A tryptophan on a target helix is the landmark of this binding site, with a leucine and an alanine nearby and charged side chains around them. The target is the beta domain protein region of a bacterial DNA polymerase, and the binder is a 63-residue helical minibinder. All structures and binding effects here are computed estimates that only experiments could confirm.

Target sequence: MNIKVSHAIHKKELLLQYQEQKQKERQLQETALQEAQRLALMLVEQFGIERVYLVGPLAYNKFTAGMKLELALEGIPTGTYASALGYLKQSSTFELDLIDLQQADTWTKLALKEKGKLLAKK

Starting binder: MKKKDKKLTEYDLRKGKDLLRMFKSTEEFYKKVRKVFIENGFSKKQAEESAEIVKEEYDKEQQ

In silico complex, binder last:
């Protein structure tokens, strides 16, 4: 195999690897978004939470493997947070961060305002 | 140490860096941080210091 042909094969392999990685990233983001929507509905329907928003990297299309699904919760019924978190952790293979908007820090409020997405409501 | 003067937590820093990546410019990031932090009872100086800490940590990661 001459050097020019070997170089061309290496360029094709690099392009294919890049395309495959981008497709895997899109598939992960789609799967994560579907899971976030499923969990948001569960929070509203089973735990009586008023509204659930997507925040964090998934809301920005920057979600990668190992990141947490970050859900911001509005209107959590008294005494419900711990049971909701426990139930969701058993129901999902994704790492979760459930954020009570009534007690959210200023950075979370900024993130919600700029890039938050409503997933579910009563 | 006053409540308003404590350092950013690891959680706050991560969120700030994620948001910095989203803005078109550092100037836009600073503007948004100032606005929202002031609306939530922080001084302009505190908001600017918080944004600066995030920017510095972000820049270190780019090295």
């Amino acid at each position: 195999m001459n050097i020019k042909v070997s170089h061309a094969i290496h360029k094709k392999e690099l392009l294919l690897q890049y395309q495959e990685q981008k497709q895997k990233e899109r598939q992960l983001q789609e799967t994560a978004l579907q899971e976030a929507q499923r969990l948001a509905l569960m929070l509203v329907e089973q735990f009586g939470i008023e509204r659930v928003y997507l925040v964090g990297p998934l809301a920005y299309n920057k979600f990668t493997a190992g990141m947490k699904l970050e859900l911001a919760l509005e209107g959590i019924p008294t005494g419900t947070y711990a049971s909701a978190l426990g139930y969701l952790k058993q129901s999902s293979t994704f790492e979760l961060d459930l954020i009570d908007l009534q007690q959210a820090d200023t950075w979370t409020k900024l993130a919600l305002k700029e890039k938050g997405k409503l997933l579910a409501k009563k | 140490m006053k409540k308003k003067d404590k350092k950013l937590t690891e959680y706050d820093l991560r969120k700030g860096k994620d948001l910095l990546r989203m803005f078109k410019s550092t100037e836009e990031f600073y503007k948004k941080v100032r606005k929202v932090f002031i609306e939530n009872g922080f001084s302009k100086k505190q908001a600017e210091e918080s944004a600066e800490i995030v920017k510095e940590e972000y820049d270190k990661e780019q090295q």

That tryptophan is Trp107, and all three binder helices initially touch it. Each round mutates the parent, meaning the best binder so far, and compares the variant with it.

Introducing D18K into the binder lowers its predicted affinity. Asp18, in the first helix, only grazes the target's Pro57 and Tyr60, and the lysine variant cannot be placed reliably on the target. Such light contacts do not explain the loss, and the starting design remains the parent.

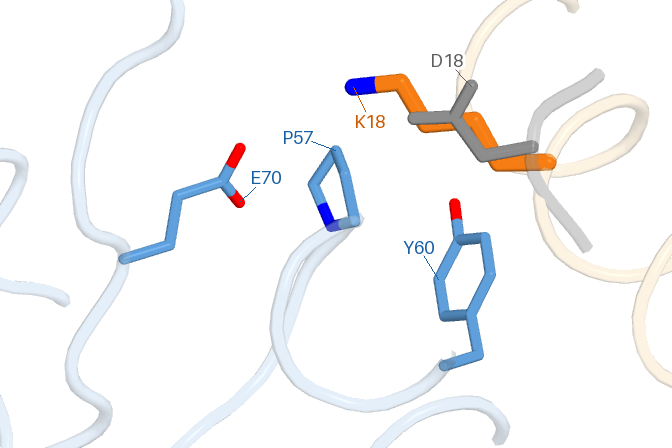
D18K near the target's Pro57, Tyr60 and Glu70, with the old side chain gray, the new one orange and target residues blue. Each close-up shows one of several predicted models, with close polar atoms joined by dashes; the text goes by what most predictions agree on, which may be fewer bonds.

With D12Y and S50F, the binder is likely looser than the parent. Asp12 rests against the target's Trp107, close to the like-charged Asp105, while Ser50 in the third helix brushes Trp107. Removing that repulsion sounds helpful, but no dependable pose emerges. Either new ring might crowd the tryptophan.

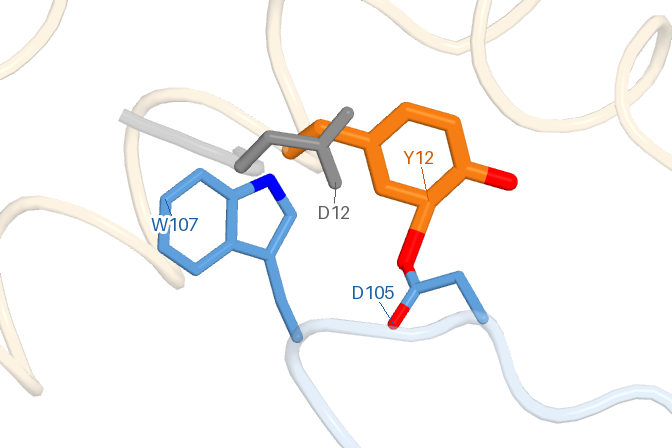
D12Y beside the target's Asp105 and Trp107.

The computed verdict on D12L, F29W and K32R is a large loss. In the parent, Asp12 and the second helix's Phe29 lie against the target's Trp107, and Lys32 forms a salt bridge with its Glu114. Arginine keeps the charge and tryptophan keeps the aromatic character, yet the variant's placement is uncertain. No single mutation can be blamed.

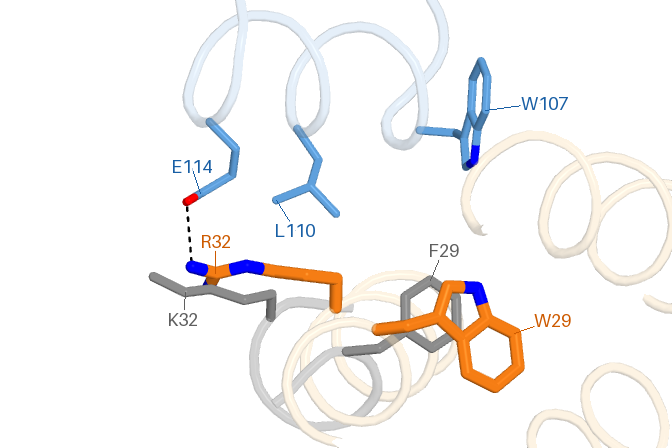
K32R and F29W with the target's Trp107, Leu110 and Glu114.

For R21P, the bottom line is improved predicted binding. Arg21, in the first helix, has no lasting target contact, and proline just reaches the target's Tyr60 and Lys62. More tellingly, the pose shifts. The binder's Tyr11 now hydrogen-bonds to Asp105, Asp12 moves away from that acid and hydrogen-bonds to Trp107, and Leu19 settles against Trp107. Leu8 loses its hold on the tryptophan, and Arg14 its salt bridge to the target's Glu70. Proline restricts the backbone and may reseat the helix. This variant becomes the parent.

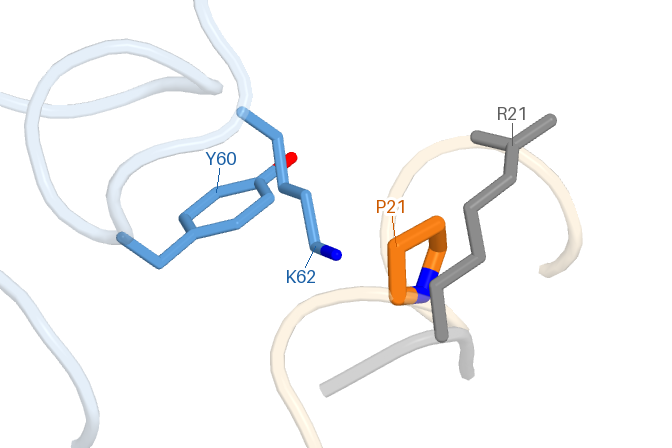
R21P next to the target's Tyr60 and Lys62.

Incorporating V33T is expected to leave affinity about the same. Threonine resembles valine in shape, and both lean on the target's Trp107 from the second helix. The pose moves, giving the binder's Lys15 a salt bridge to Asp105 but costing the hydrogen bonds of Tyr11 and Asp12. These changes may cancel, and the parent keeps valine.

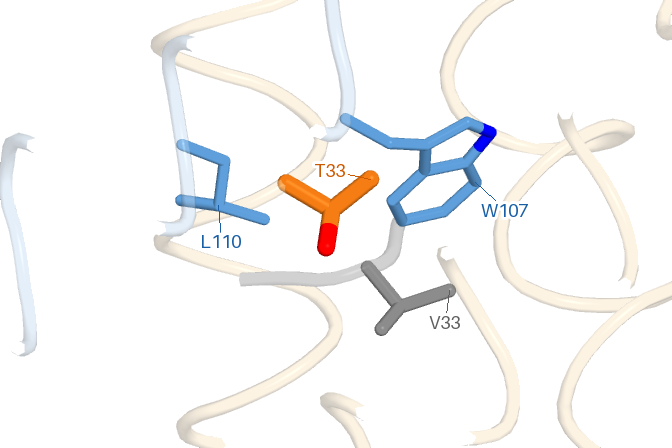
V33T with the target's Trp107 and Leu110.

The modelled effect of D12G and D18Q on affinity is strongly detrimental. Asp12 both touches and hydrogen-bonds to the target's Trp107, while Asp18 bonds to its Tyr60 through the backbone. The variant has no trustworthy pose. Glycine removes a working side chain and tends to loosen helices, making it the likelier culprit, though glutamine may contribute.

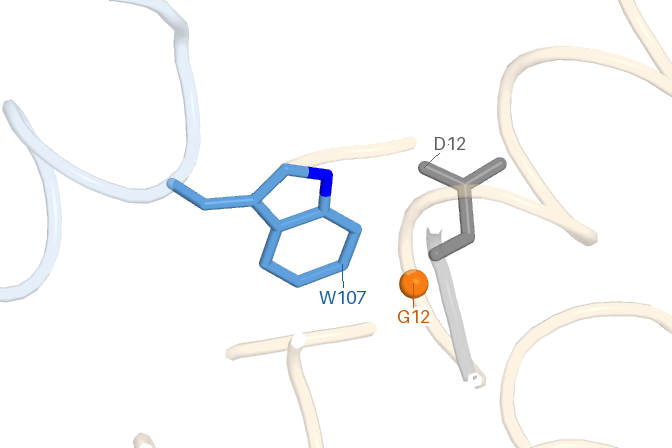
D12G beside the target's Trp107.

Introducing V36F sharply lowers predicted affinity. Val36, in the second helix, nestles against the target's Trp107 and Leu110, and with phenylalanine no convincing complex forms in the model. Both residues are hydrophobic, so the trouble is probably size: a snug space for valine need not hold a ring.

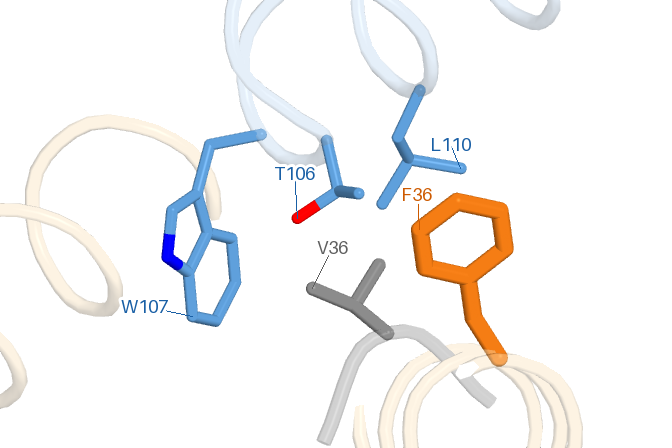
V36F laid onto the parent's pose, with the target's Thr106, Trp107 and Leu110.

A binder carrying K6N, R14K and V33T is likely looser than the parent. Positions 6 and 14 stay clear of the target before and after, and Thr33 still meets Trp107. The binder's Phe23 gains contact with Leu110 and Glu114, while Met22 and Lys32 lose Leu110. Since V33T alone is neutral in the prediction, the other mutations or the combination seem responsible, for reasons the contacts leave unclear.

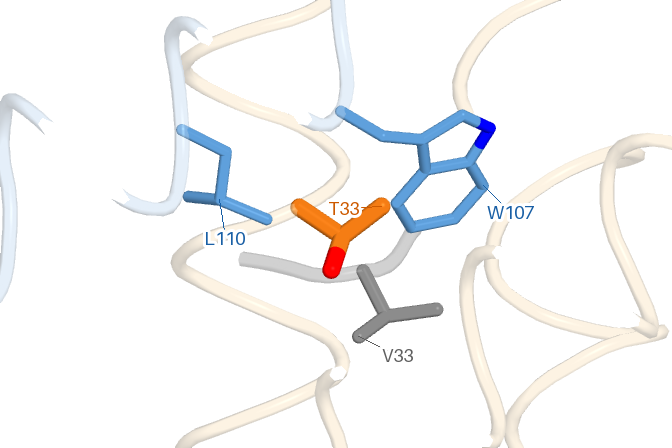
V33T, in the triple variant, with the target's Trp107 and Leu110.

The computed verdict on F23E is a large loss. Phe23, in the loop after the first helix, only skims the target's Leu110 and Glu114, yet replacing it leaves the pose unresolved. Glutamate would bring negative charge toward Glu114, and the missing ring may also have supported the binder's own fold.

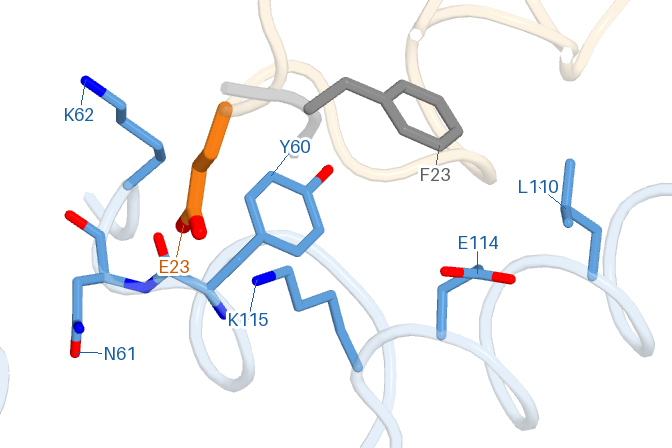
F23E laid onto the parent's pose, near target residues including Tyr60, Leu110, Glu114 and Lys115.

For G16D, E28K and K32A, the bottom line is much poorer predicted binding. Gly16, in the first helix, grazes the target's Trp107. From the second helix, Glu28 sits near the like-charged Glu114, and Lys32 pairs with that acid while touching Leu110. No reliable pose survives. Any relief from reversing the charge at 28 may be outweighed by deleting the salt bridge or pressing aspartate against the tryptophan.

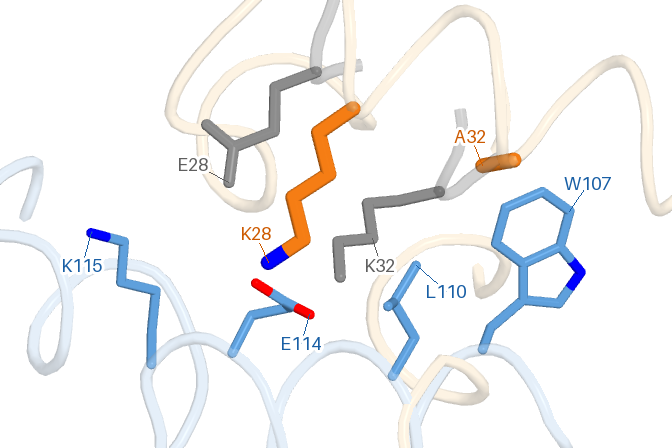
K32A and E28K laid onto the parent's pose, with the target's Trp107, Leu110, Glu114 and Lys115.

Incorporating G16M is expected to reduce affinity. Methionine makes fuller contact with the target's Trp107 than glycine does, but the binder's Met22 and Lys32 both lose Leu110. The long side chain may wedge the surfaces apart, so a new contact need not be a net gain.

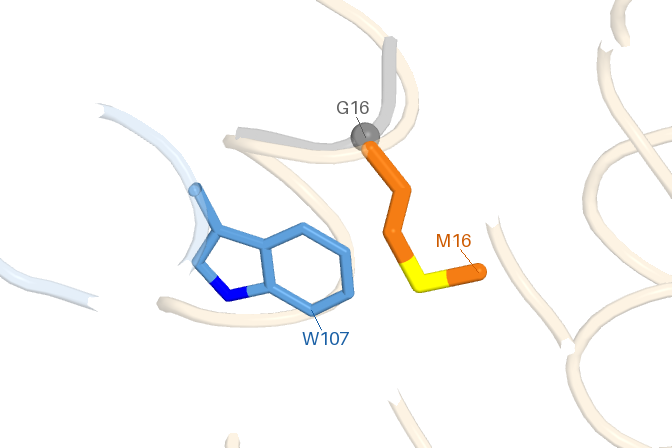
G16M against the target's Trp107.

The modelled effect of K32L on affinity is strongly detrimental. Lysine lays its carbon chain along the target's Leu110 and Glu114 and ends in a charge that pairs with the glutamate. Leucine offers only the hydrophobic part, and the variant cannot be placed with confidence. This single mutation suggests that the salt bridge matters.

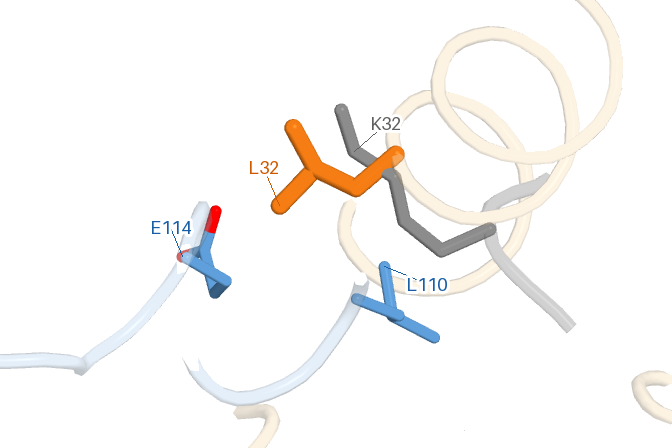
K32L with the target's Leu110 and Glu114.

Introducing Y11L, P21S and E39H lowers predicted affinity. Leucine cannot make Tyr11's hydrogen bond to the target's Asp105, and histidine gives up the faint touch of Glu39, in the second helix, on Thr106. Ser21 gains a hydrogen bond to the target's Lys62, but the pose shifts: Asp12 returns toward Asp105 and loses its bond to Trp107, and Leu19 leaves the tryptophan. This resembles an undoing of R21P, although the mutations' effects cannot be separated.

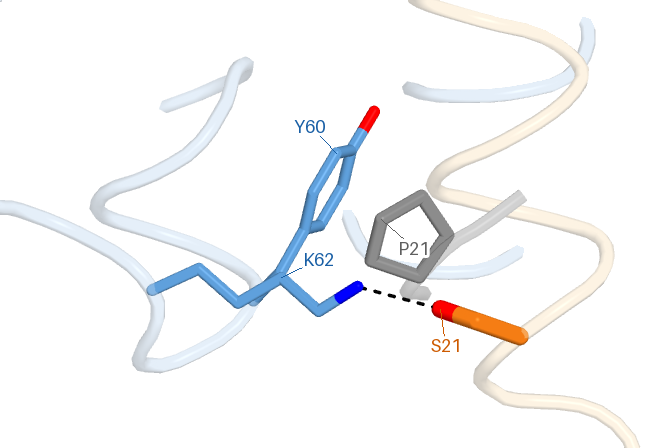
P21S next to the target's Tyr60 and Lys62.

With G16A and D18K, the binder is likely tighter than the parent. Alanine, a good helix former, sets a methyl group against the target's Trp107. Lys18 replaces Asp18's backbone bond to Tyr60 with a salt bridge to the target's Glu70. The binder's Lys15 also pairs with Asp105, Leu19 reaches Leu110 as Met22 leaves it, and Pro21 rests on Tyr60. D18K alone fared worse in the starting design, so its value may depend on Pro21 or Ala16, or alanine may supply the gain. Both mutations are carried forward.

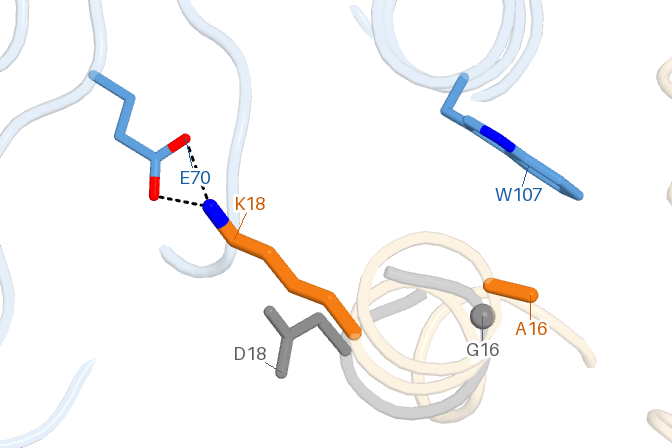
D18K and G16A with the target's Glu70 and Trp107.

The computed verdict on K15E is a large loss. Glutamate still lies against the target's Trp107 from the first helix, but the salt bridge to Asp105 disappears, as does the one between the binder's Lys18 and Glu70. With the packing preserved, charge is the likely cause: an acid now occupies a position that faces another acid.

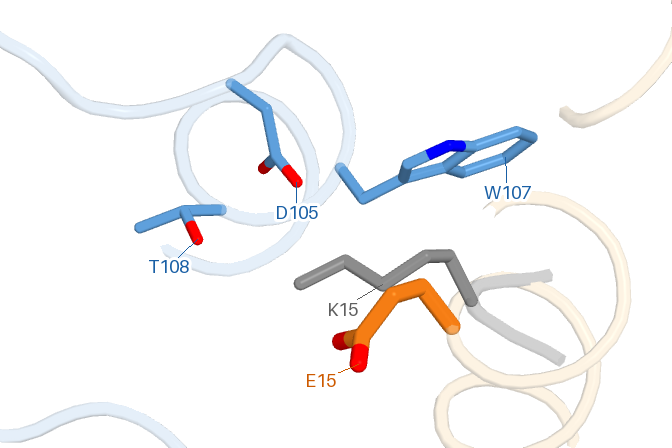
K15E with the target's Asp105, Trp107 and Thr108.

For S50N, the bottom line is improved predicted binding. In this pose, neither serine nor asparagine in the third helix holds any contact with the target, and the binder's Leu19 and Pro21 actually lose their packing on Leu110 and Tyr60, respectively. The contacts do not account for the gain, which might arise within the binder. Asn50 joins the parent.

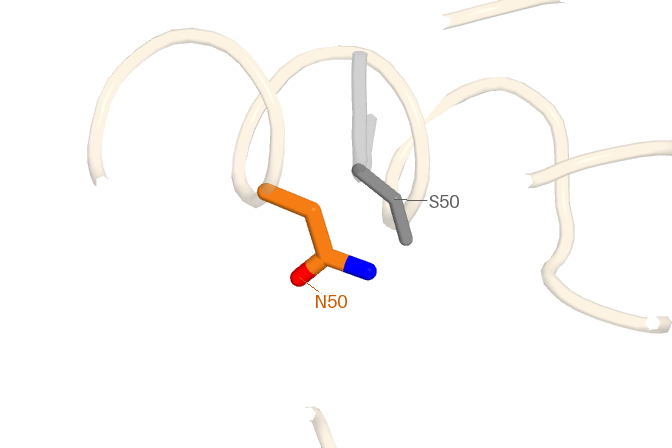
S50N, with no target residue close enough to be drawn.

Incorporating K15Y and A16Y is expected to reduce affinity greatly. Both original residues touch the target's Trp107, and Lys15 also pairs with Asp105. The double tyrosine variant finds no credible pose. Lost charge and added bulk are both plausible causes, in keeping with K15E and G16M.

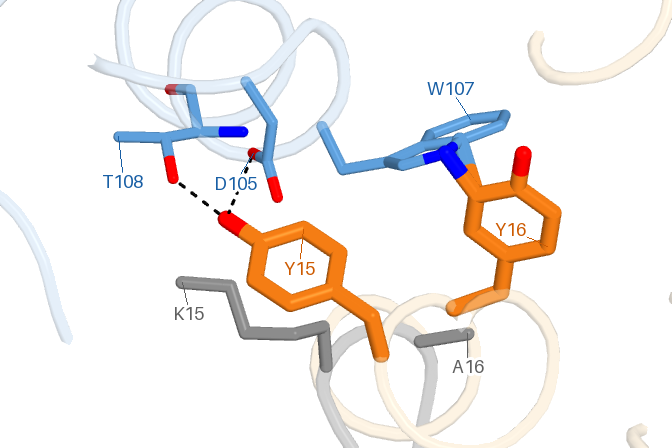
K15Y and A16Y with the target's Asp105, Trp107 and Thr108.

The modelled effect of F29Y, E39K and F42Y on affinity is beneficial. Position 29 in the second helix and position 42 in the following loop have no persistent target contact with either ring. Lys39 loses glutamate's slight touch on the target's Thr106, and the binder's Lys32 slips off Leu110. No new contact explains the improvement, and no single mutation earns the credit. All three are kept.

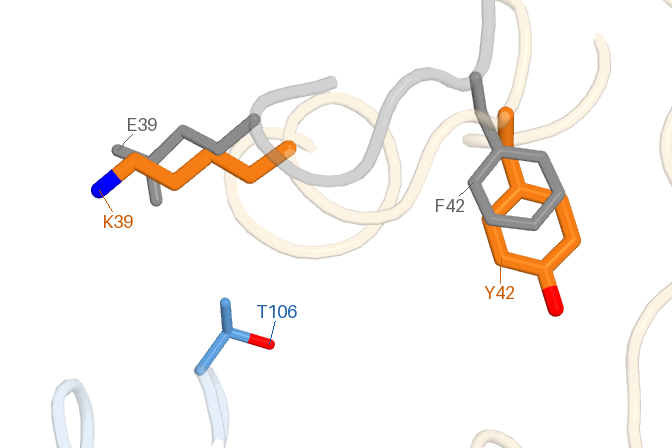
E39K and F42Y, with the target's Thr106.

This variant is the best overall. It combines G16A, D18K, R21P, F29Y, E39K, F42Y and S50N, has a confidently modelled interface, and is predicted to bind far better than the starting design.

Final binder: MKKKDKKLTEYDLRKAKKLLPMFKSTEEYYKKVRKVFIKNGYSKKQAEENAEIVKEEYDKEQQ

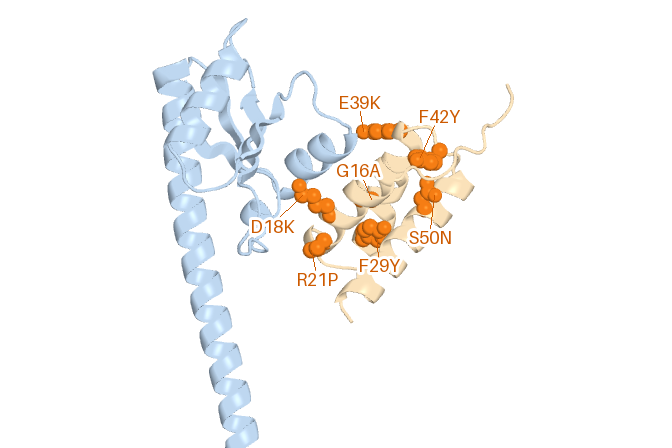
The final complex, with the target pale blue, the binder pale orange and side chains that differ from the start as orange spheres.

For this target, the predictions favor a close-fitting collar around Trp107. The binder builds it from Asp12, which also supplies a hydrogen bond, the carbon chain of Lys15, and the nonpolar Ala16, Leu19, Val33, Val36 and Phe37. Position 16 appears to suit a small side chain, position 36 prefers valine to a ring, and position 33 tolerates threonine. Met22 extends the packing to the target's Tyr60, Ala111, Glu114 and Lys115, while Pro21 accompanies the favored pose.

Around that center, the predictions favor lysines facing the target's acids: Lys15 at Asp105, Lys32 at Glu114 and, alongside Ala16 and Pro21, Lys18 at Glu70. Tyr11 and Asn40 add hydrogen bonds to Asp105 and Thr106. They argue against bulky additions beside Trp107, glutamate at binder positions 15 or 23, and trading the charge at 32 for a purely hydrophobic side chain.